Reading an antibody interface on a CS domain-containing protein

Our target is a CS domain-containing protein from Pseudomonadota, with this sequence: MSWAQSTGHIGHGGGSDGASCIKAKISRFKPEHLATVAPGSEFSFAASGSNGPGHIHVSIKQQPIDVTFEDKETFYLVKGKLPDGIKNTVVRISVMLKSKVSKCDAEDGWLLKVSE

Our starting binder is an antibody Fv: VH: QVQLVQSGAEVKKPGSSVKVSCKASGYTSKDETISWVRQAPGQGLEWIGGIDVYRGKANYNAKFQGRVTITVDKSTTTAYMELSSLRSEDTAVYFCARVIYNEDGYQDVVWGQGTTVTVSS VL: DIQMTQSPSSLSASVGDRVTITCKASQSISNGLAWYQQKPGKAPKFLIYAASNRASGVPDRFSGSGSGTDFTLTISSLQPEDFATYFCQQTYSHTYTFGQGTKLEIK

The two are predicted to dock like this:
């Protein structure tokens, strides 16, 4: 049972589902899911519906990853780099978006294959 | 283990199409893919293509020259492989396989039971 | 496409033997290699991922090694249930090419 998935097709507007909020949304993963990349490669994604940059958290193997943010009209473009020590493996880039109300939090991510 | 159940055997004439289904049971993750692999009688395994189930993006072996379409219905967790312009050389057992990953690089592959497609006049 | 070549195409061995099957990639694939076992009339069974990691439930007698272009599957002491065809597959790129298979027969 996925914690974030059962309500989470929201990225385009809120309703009055009890404590009203706009569901946080993560999209536009780059490089694409399961792409092969070199160690230290840059990654990015779009984040919307969060309380701003301080509420966007990225991790790999449960270790926090520093990212930069660019404000784009209705979303943030979030960018980071794979840690240099990650190679010869598949890793998940995990993203947590905190909303004003926890039921509108989102958790998502994608996989990259990291070469030699 | 998550189980995969494929549609039943098909007998087809040359020039026709076949559509094989592959239904996942249990729960579905956002990271899974479904691959399609075939095996002609007495031959090895040949990758046909695959699809990212959550994101809907498919990729294909160029050998099939646009004759194959792979889709997924997320509401029923069912993947489909349609092969058109069938030839006798397309006679094979067609397998689906679900590839699963986790954060630590763990991988698992669960295979469907196979679907026999026979192409004959 | 990345081509995968297995050696030998077939081999005969006895219960208790140590068996080695090789797989060579046409270009470096890092550790992106899987091994499968297939018995006649059955779906393949997942054995090894990332060149050397055993899948869940796979006995310790199966081991994988290699990186780059040269890979090996070793069965340290053959059991009667191990007589099957073995396939490698590159998992480095999105084309997921298989080797042609190695048939392991009882001597």
């Amino acid at each position: 049972m996925s914690w974030a998935q059962s309500t989470g097709h929201i990225g385009h507007g809120g309703g009055s589902d009890g404590a009203s909020c706009i569901k946080a949304k993560i999209s536009r993963f780059k490089p694409e899911h399961l792409a092969t990349v070199a160690p230290g490669s840059e990654f990015s994604f779009a984040a919307s519906g969060s309380n701003g940059p301080g509420h966007i958290h990225v991790s790999i193997k449960q270790q926090p990853i520093d990212v930069t943010f660019e404000d784009k009209e209705t979303f943030y473009l979030v960018k980071g780099k794979l840690p240099d020590g990650i190679k010869n493996t598949v890793v998940r880039i995990s993203v947590m978006l905190k909303s004003k109300v926890s039921k509108c939090d989102a958790e998502d991510g994608w996989l990259l294959k990291v070469s030699e | 283990q998550v189980q995969l159940v494929q549609s039943g055997a098909e007998v087809k004439k040359p020039g026709s199409s076949v559509k094989v289904s592959c239904k996942a049971s249990g729960y579905t993750s956002k990271d899974e893919t479904i691959s399609w692999v075939r095996q002609a009688p007495g031959q090895g395994l040949e990758w046909i293509g695959g699809i990212d189930v959550y994101r809907g993006k498919a990729n294909y072996n160029a050998k099939f020259q646009g004759r194959v379409t792979i889709t997924v219905d997320k509401s029923t967790t069912t993947a489909y492989m349609e092969l058109s312009s069938l030839r006798s050389e397309d006679t094979a057992v067609y397998f689906c396989a679900r590839v699963i990953y986790n954060e630590d690089g763990y991988q698992d592959v669960v295979w469907g039971q196979g679907t026999t497609v026979t192409v004959s006049s | 496409d990345i081509q995968m070549t297995q050696s030998p195409s077939s081999l005969s061995a006895s219960v208790g033997d140590r068996v080695t099957i090789t797989c060579k990639a046409s270009q470096s694939i890092s550790n992106g290699l899987a091994w499968y076992q297939q018995k006649p009339g059955k779906a393949p069974k997942f054995l090894i991922y990332a060149a050397s990691n055993r899948a869940s439930g796979v006995p310790d007698r199966f081991s994988g090694s290699g990186s780059g272009t040269d890979f090996t599957l070793t069965i340290s002491s053959l059991q009667p249930e191990d007589f099957a065809t073995y396939f490698c597959q590159q998992t480095y790129s999105h084309t997921y090419t298989f080797g042609q298979g190695t048939k392991l027969e009882i001597k």

The site combines strands carrying target Val90, Arg92, Leu111 and Lys113 with loops carrying target His33, Leu34, Thr36 and Glu116. Binder residues are marked VH or VL, and numbering runs sequentially along each chain. Every structure and binding outcome here is a computer prediction, and none has been measured. We compare each mutant with the parent, meaning the best design so far.

We begin with VH Asp31→Gly, in CDR-H1, and this mutant is predicted to bind more weakly than the parent. The aspartate forms a salt bridge with target Arg92 and rests against target Leu111. Glycine has no side chain for either job, which may be why the mutant cannot be placed reliably.

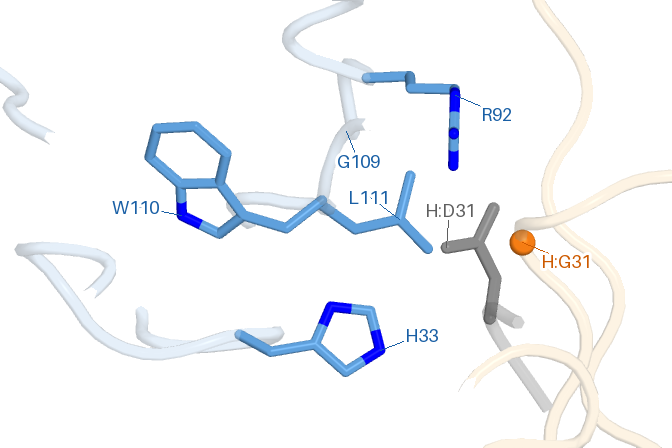
VH Asp31→Gly near target Arg92 and Leu111, with the old side chain in gray, the new residue in orange and the target in blue. In every panel, a dashed line is a polar contact in that particular model; a bond that most other predictions lack is treated as absent in the text.

VH Glu103→Asp, in CDR-H3, probably leaves predicted binding just as tight. Glutamate lies against target Arg92 and hydrogen-bonds to target Ser94, whereas the shorter aspartate only grazes the arginine. Those contacts seem to count for little, and the parent stays.

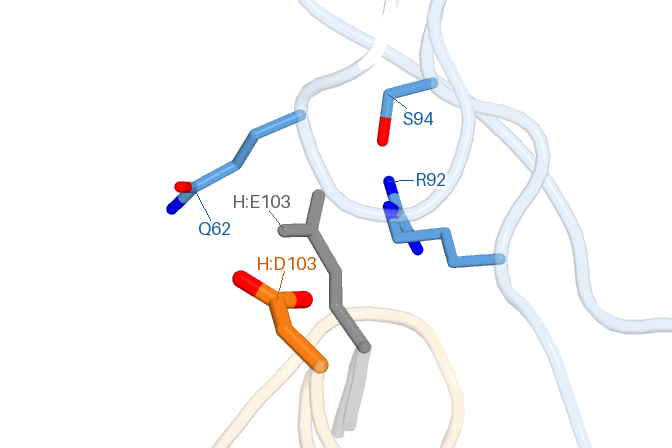
VH Glu103→Asp near target Arg92 and Ser94.

It seems that VH Asp52→Lys, in CDR-H2, is very unfavorable to predicted binding. Aspartate sits against target His33, and with lysine no dependable arrangement emerges. The edit both lengthens the side chain and reverses its charge, so either could be responsible.

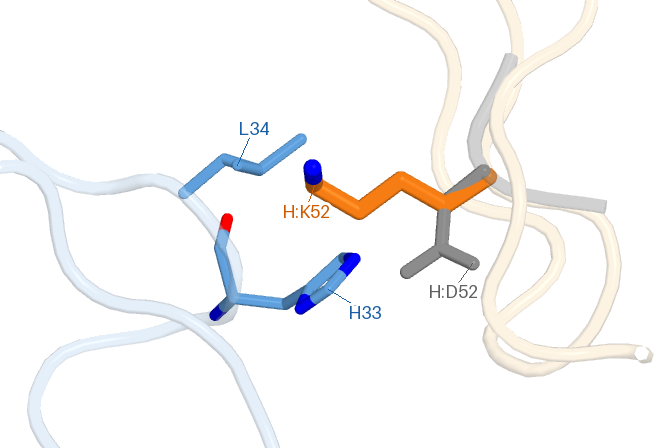
VH Asp52→Lys, laid onto the parent's pose, near target His33 and Leu34.

VH Arg55→Val, in the same loop, appears to impair modelled binding severely. Arginine donates a hydrogen bond to the backbone of target Gly109. The short, nonpolar valine side chain cannot do that, and the mutant's position on the target becomes uncertain.

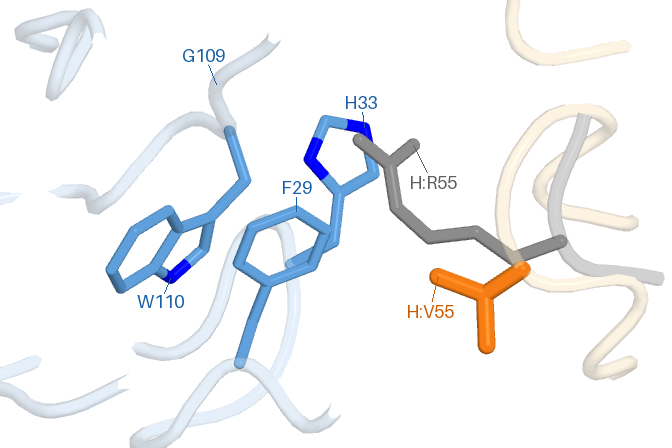
VH Arg55→Val, laid onto the parent's pose, near target His33 and Gly109.

Next is VH Arg55→Thr, and this binder is computed to bind far more weakly than the parent. Again there is no trustworthy placement. Threonine offers a hydroxyl, but it is about the size of valine and presumably falls short of target Gly109.

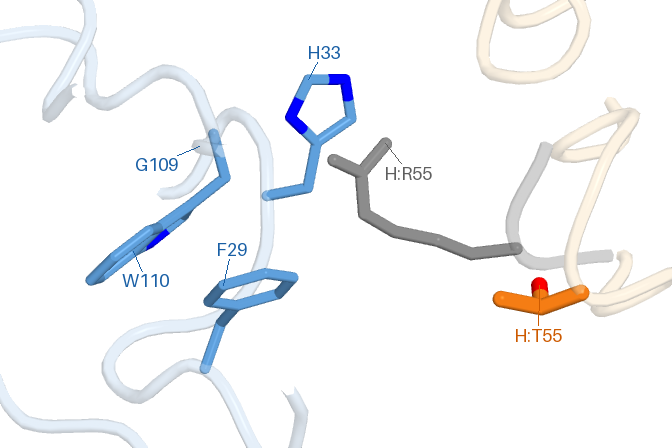
VH Arg55→Thr, laid onto the parent's pose, near target Gly109 and Trp110.

VH Asp31→Ile probably leaves modelled binding about as tight as before. The binder shifts, and isoleucine meets target Val90 and Val91. VH Asp52 takes over the salt bridge to target Arg92 and the contact with target Leu111, while VH Tyr54 also meets that arginine. In exchange, VH Asp52 leaves target His33, VH Arg55 loses its bond to target Gly109, and VH Tyr101 leaves target Leu34. The gains and losses apparently balance, so position 31 can do without a charge. We keep the parent.

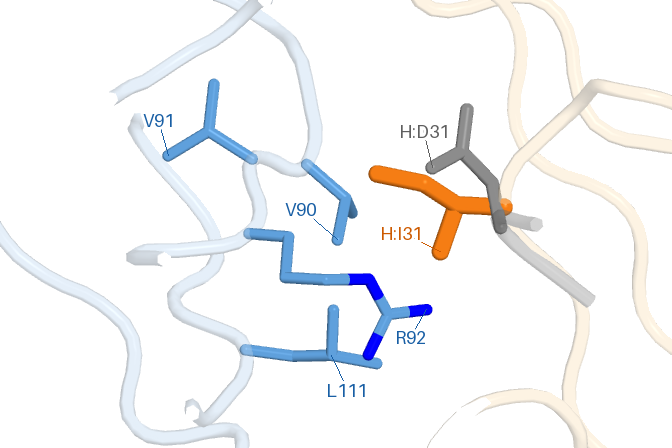
VH Asp31→Ile, with the parent laid onto the new pose, near target Val90, Val91 and Arg92.

VH Arg55→Asn, placed in the parent, seems highly unfavorable to computed binding. Asparagine can donate hydrogen bonds, as arginine does to target Gly109, yet no convincing complex forms. Taken with valine and threonine, this suggests that the position needs arginine's reach, its charge, or both.

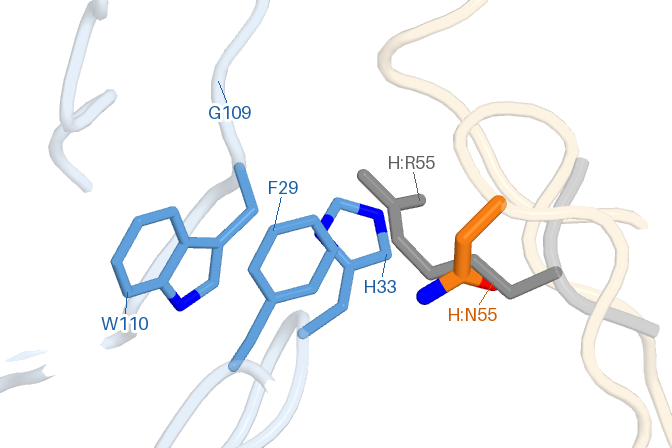
VH Arg55→Asn near target Phe29, His33 and Gly109.

VH Tyr101→Arg, in CDR-H3, appears to weaken predicted binding greatly. Tyrosine covers a hydrophobic patch of target Leu34, Val90 and Leu111, while the arginine mutant has no well-defined placement. A charged group is probably a poor substitute for a ring on this surface.

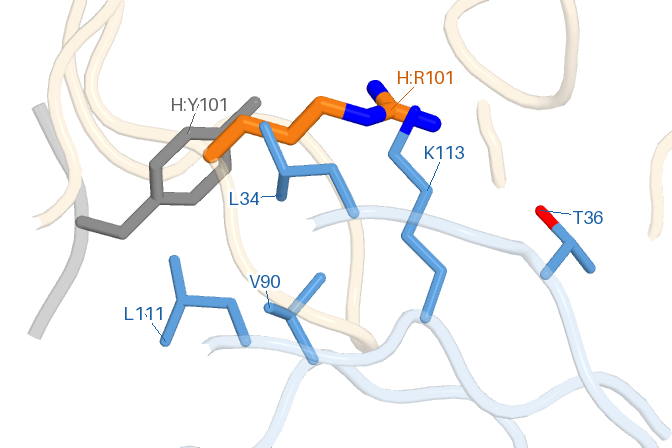
VH Tyr101→Arg, laid onto the parent's pose, near target Leu34, Val90 and Leu111.

With VH Thr33→Tyr, in CDR-H1, the binder is expected to bind more weakly than the parent. Threonine only brushes target Leu34, and tyrosine leaves the binding geometry in doubt. Perhaps the ring lacks room, though the contacts do not settle that.

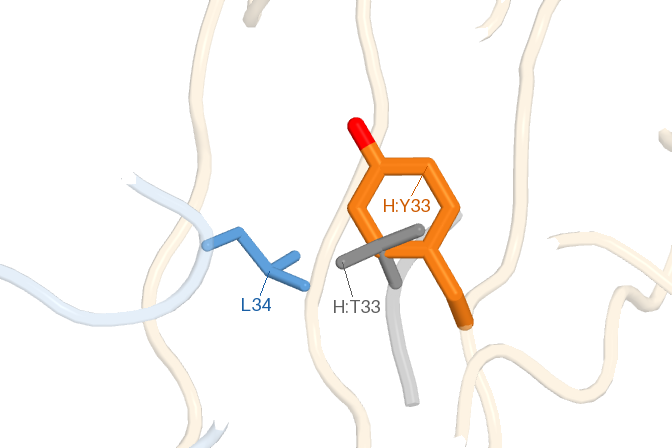
VH Thr33→Tyr near target Leu34.

VH Gln107→Leu, in CDR-H3, probably leaves computed affinity where it is. Glutamine skims target Val90, and leucine finds no lasting partner. VH Asp52 also loses its contact with target His33, so that contact alone is unlikely to explain the earlier lysine result.

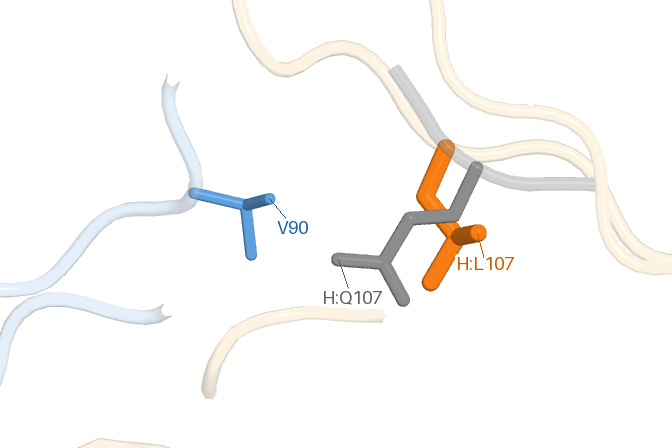
VH Gln107→Leu near target Val90.

It seems that VH Tyr54→Asn, in CDR-H2, is inconsequential for predicted binding. Tyrosine's faint contact with target Asp108 disappears, while VH Lys30 gains a salt bridge to target Glu107. The starting design remains our parent.

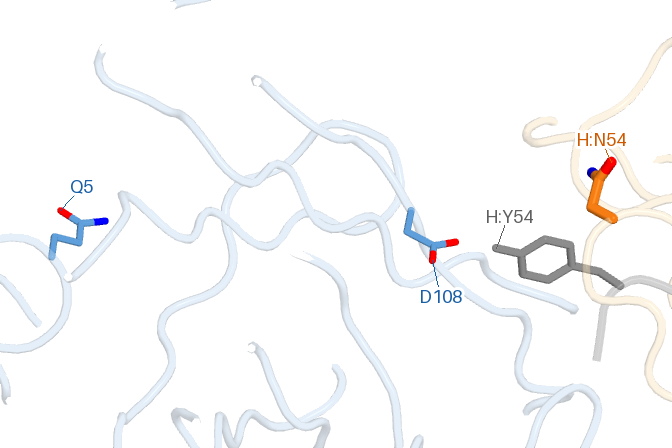
VH Tyr54→Asn near target Gln5 and Asp108.

VL His94→Leu, in CDR-L3, appears to improve predicted binding greatly. Histidine lies against target Leu34, and leucine keeps that contact while also reaching target Glu32. A nonpolar side chain plausibly suits the target's leucine and the carbon stem of its glutamate better than a polar ring does. This mutant becomes the parent.

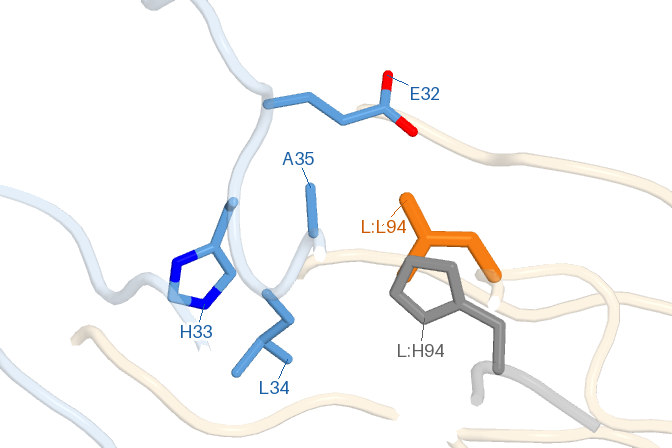
VL His94→Leu near target Glu32 and Leu34.

Now we evaluate VL Asn31→Gly, in CDR-L1, which is predicted to bind about as strongly as the new parent. The hydrogen bond to target Asn88 goes, and VH Arg55 trades a salt bridge with target Asp108, present in this parent, for contact with target His33. The hydrogen bond looks dispensable, but the edit is not carried forward.

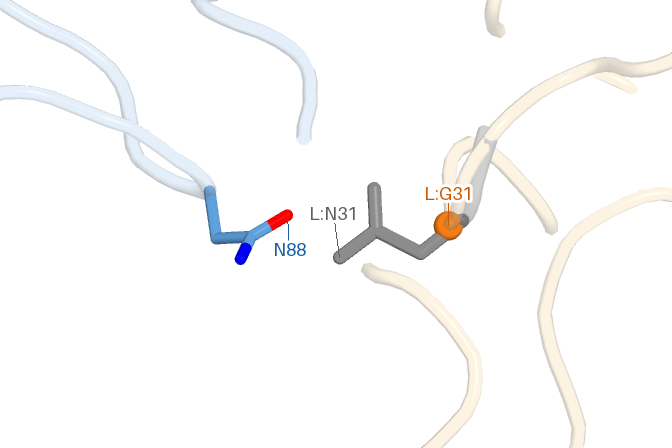
VL Asn31→Gly near target Asn88.

VL Gly32→Phe, one position along, probably makes modelled binding tighter. Glycine has no persistent contact, whereas the phenyl ring settles against target Thr89, Lys113 and Val114. VH Arg55 makes the same trade as in the previous mutant, where there is no net gain, so the ring's added packing is the likelier cause. We carry this edit forward alongside VL Leu94.

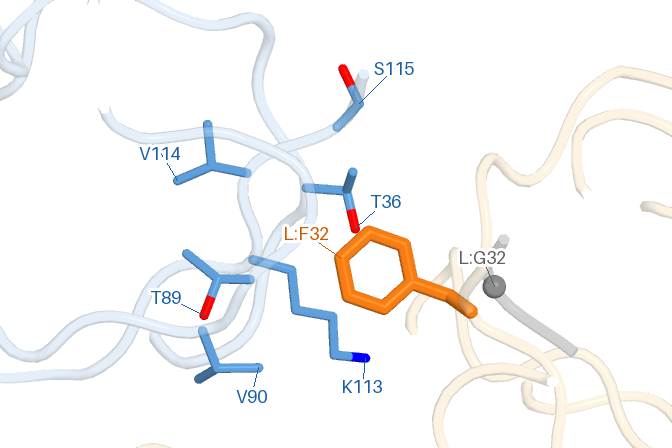
VL Gly32→Phe near target Thr89, Lys113 and Val114.

In this parent, VL Tyr92→Phe, in CDR-L3, seems immaterial to computed binding. Both residues lean on target Thr36 and hydrogen-bond to it through their own backbone, so the tyrosine hydroxyl appears unnecessary. VH Asp31 gains some packing against target His33, without evident benefit, and the parent stays.

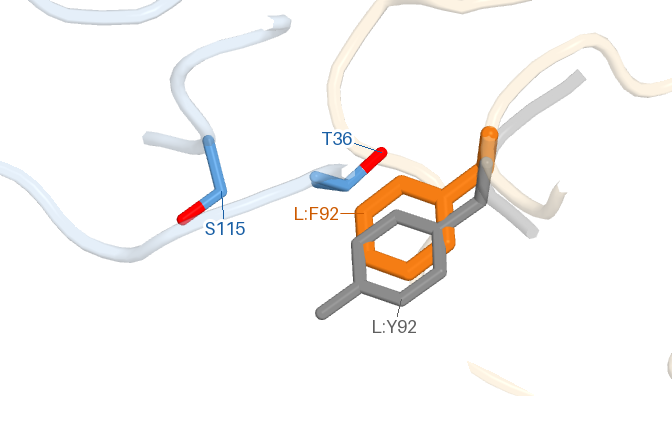
VL Tyr92→Phe near target Thr36 and Ser115.

VL Tyr92→Gly appears to have essentially no effect on predicted binding. The ring's contact vanishes, but the backbone bond to target Thr36 survives. Elsewhere, VL framework Ser67 loses a hydrogen bond to target Glu116, and VH Arg55 no longer sits near the like charge of target Arg92. Those changes may offset each other, and the ring itself looks optional. We keep tyrosine.

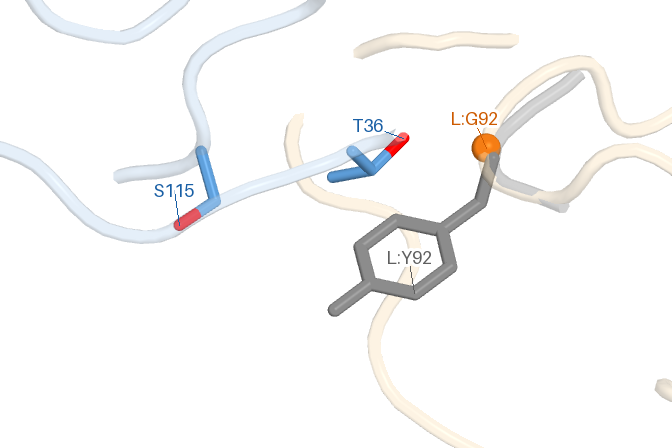
VL Tyr92→Gly near target Thr36 and Ser115.

The best design overall carries VL His94→Leu and VL Gly32→Phe. Its interface is modelled with confidence, and it is predicted to bind far better than the start: VH: QVQLVQSGAEVKKPGSSVKVSCKASGYTSKDETISWVRQAPGQGLEWIGGIDVYRGKANYNAKFQGRVTITVDKSTTTAYMELSSLRSEDTAVYFCARVIYNEDGYQDVVWGQGTTVTVSS VL: DIQMTQSPSSLSASVGDRVTITCKASQSISNFLAWYQQKPGKAPKFLIYAASNRASGVPDRFSGSGSGTDFTLTISSLQPEDFATYFCQQTYSLTYTFGQGTKLEIK

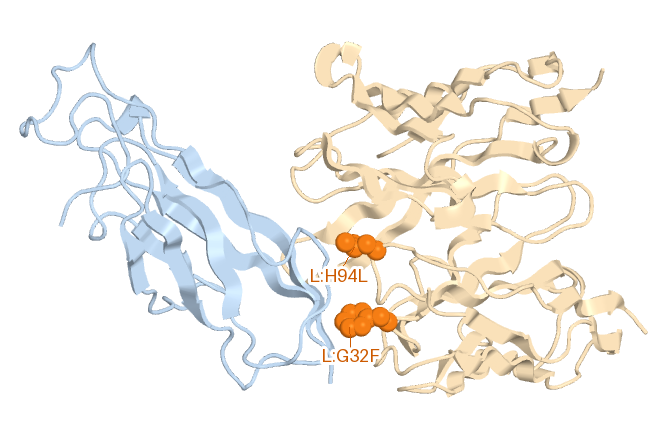
The final complex, with the target in pale blue, the binder in pale orange, and the side chains of VL Phe32 and Leu94 as orange spheres.

So what does this target want? The predictions favor hydrophobic packing: leucine at VL 94 against target Glu32 and Leu34, phenylalanine at VL 32 against target Thr89, Lys113 and Val114, and tyrosine at VH 101 over target Leu34 and Leu111. They also favor keeping the long, positive VH Arg55 by the backbone of target Gly109, and the short, acidic VH Asp52. VH 31 accepts aspartate, paired with target Arg92, or isoleucine in a shifted pose. VL 92, which bonds through its backbone, is tolerant, and VH 54, 103 and 107 and VL 31 each accept the one replacement tried.

The predictions argue against shortening VH 55, putting a positive charge at VH 52 or 101, removing the side chain at VH 31, or adding a bulky ring at VH 33.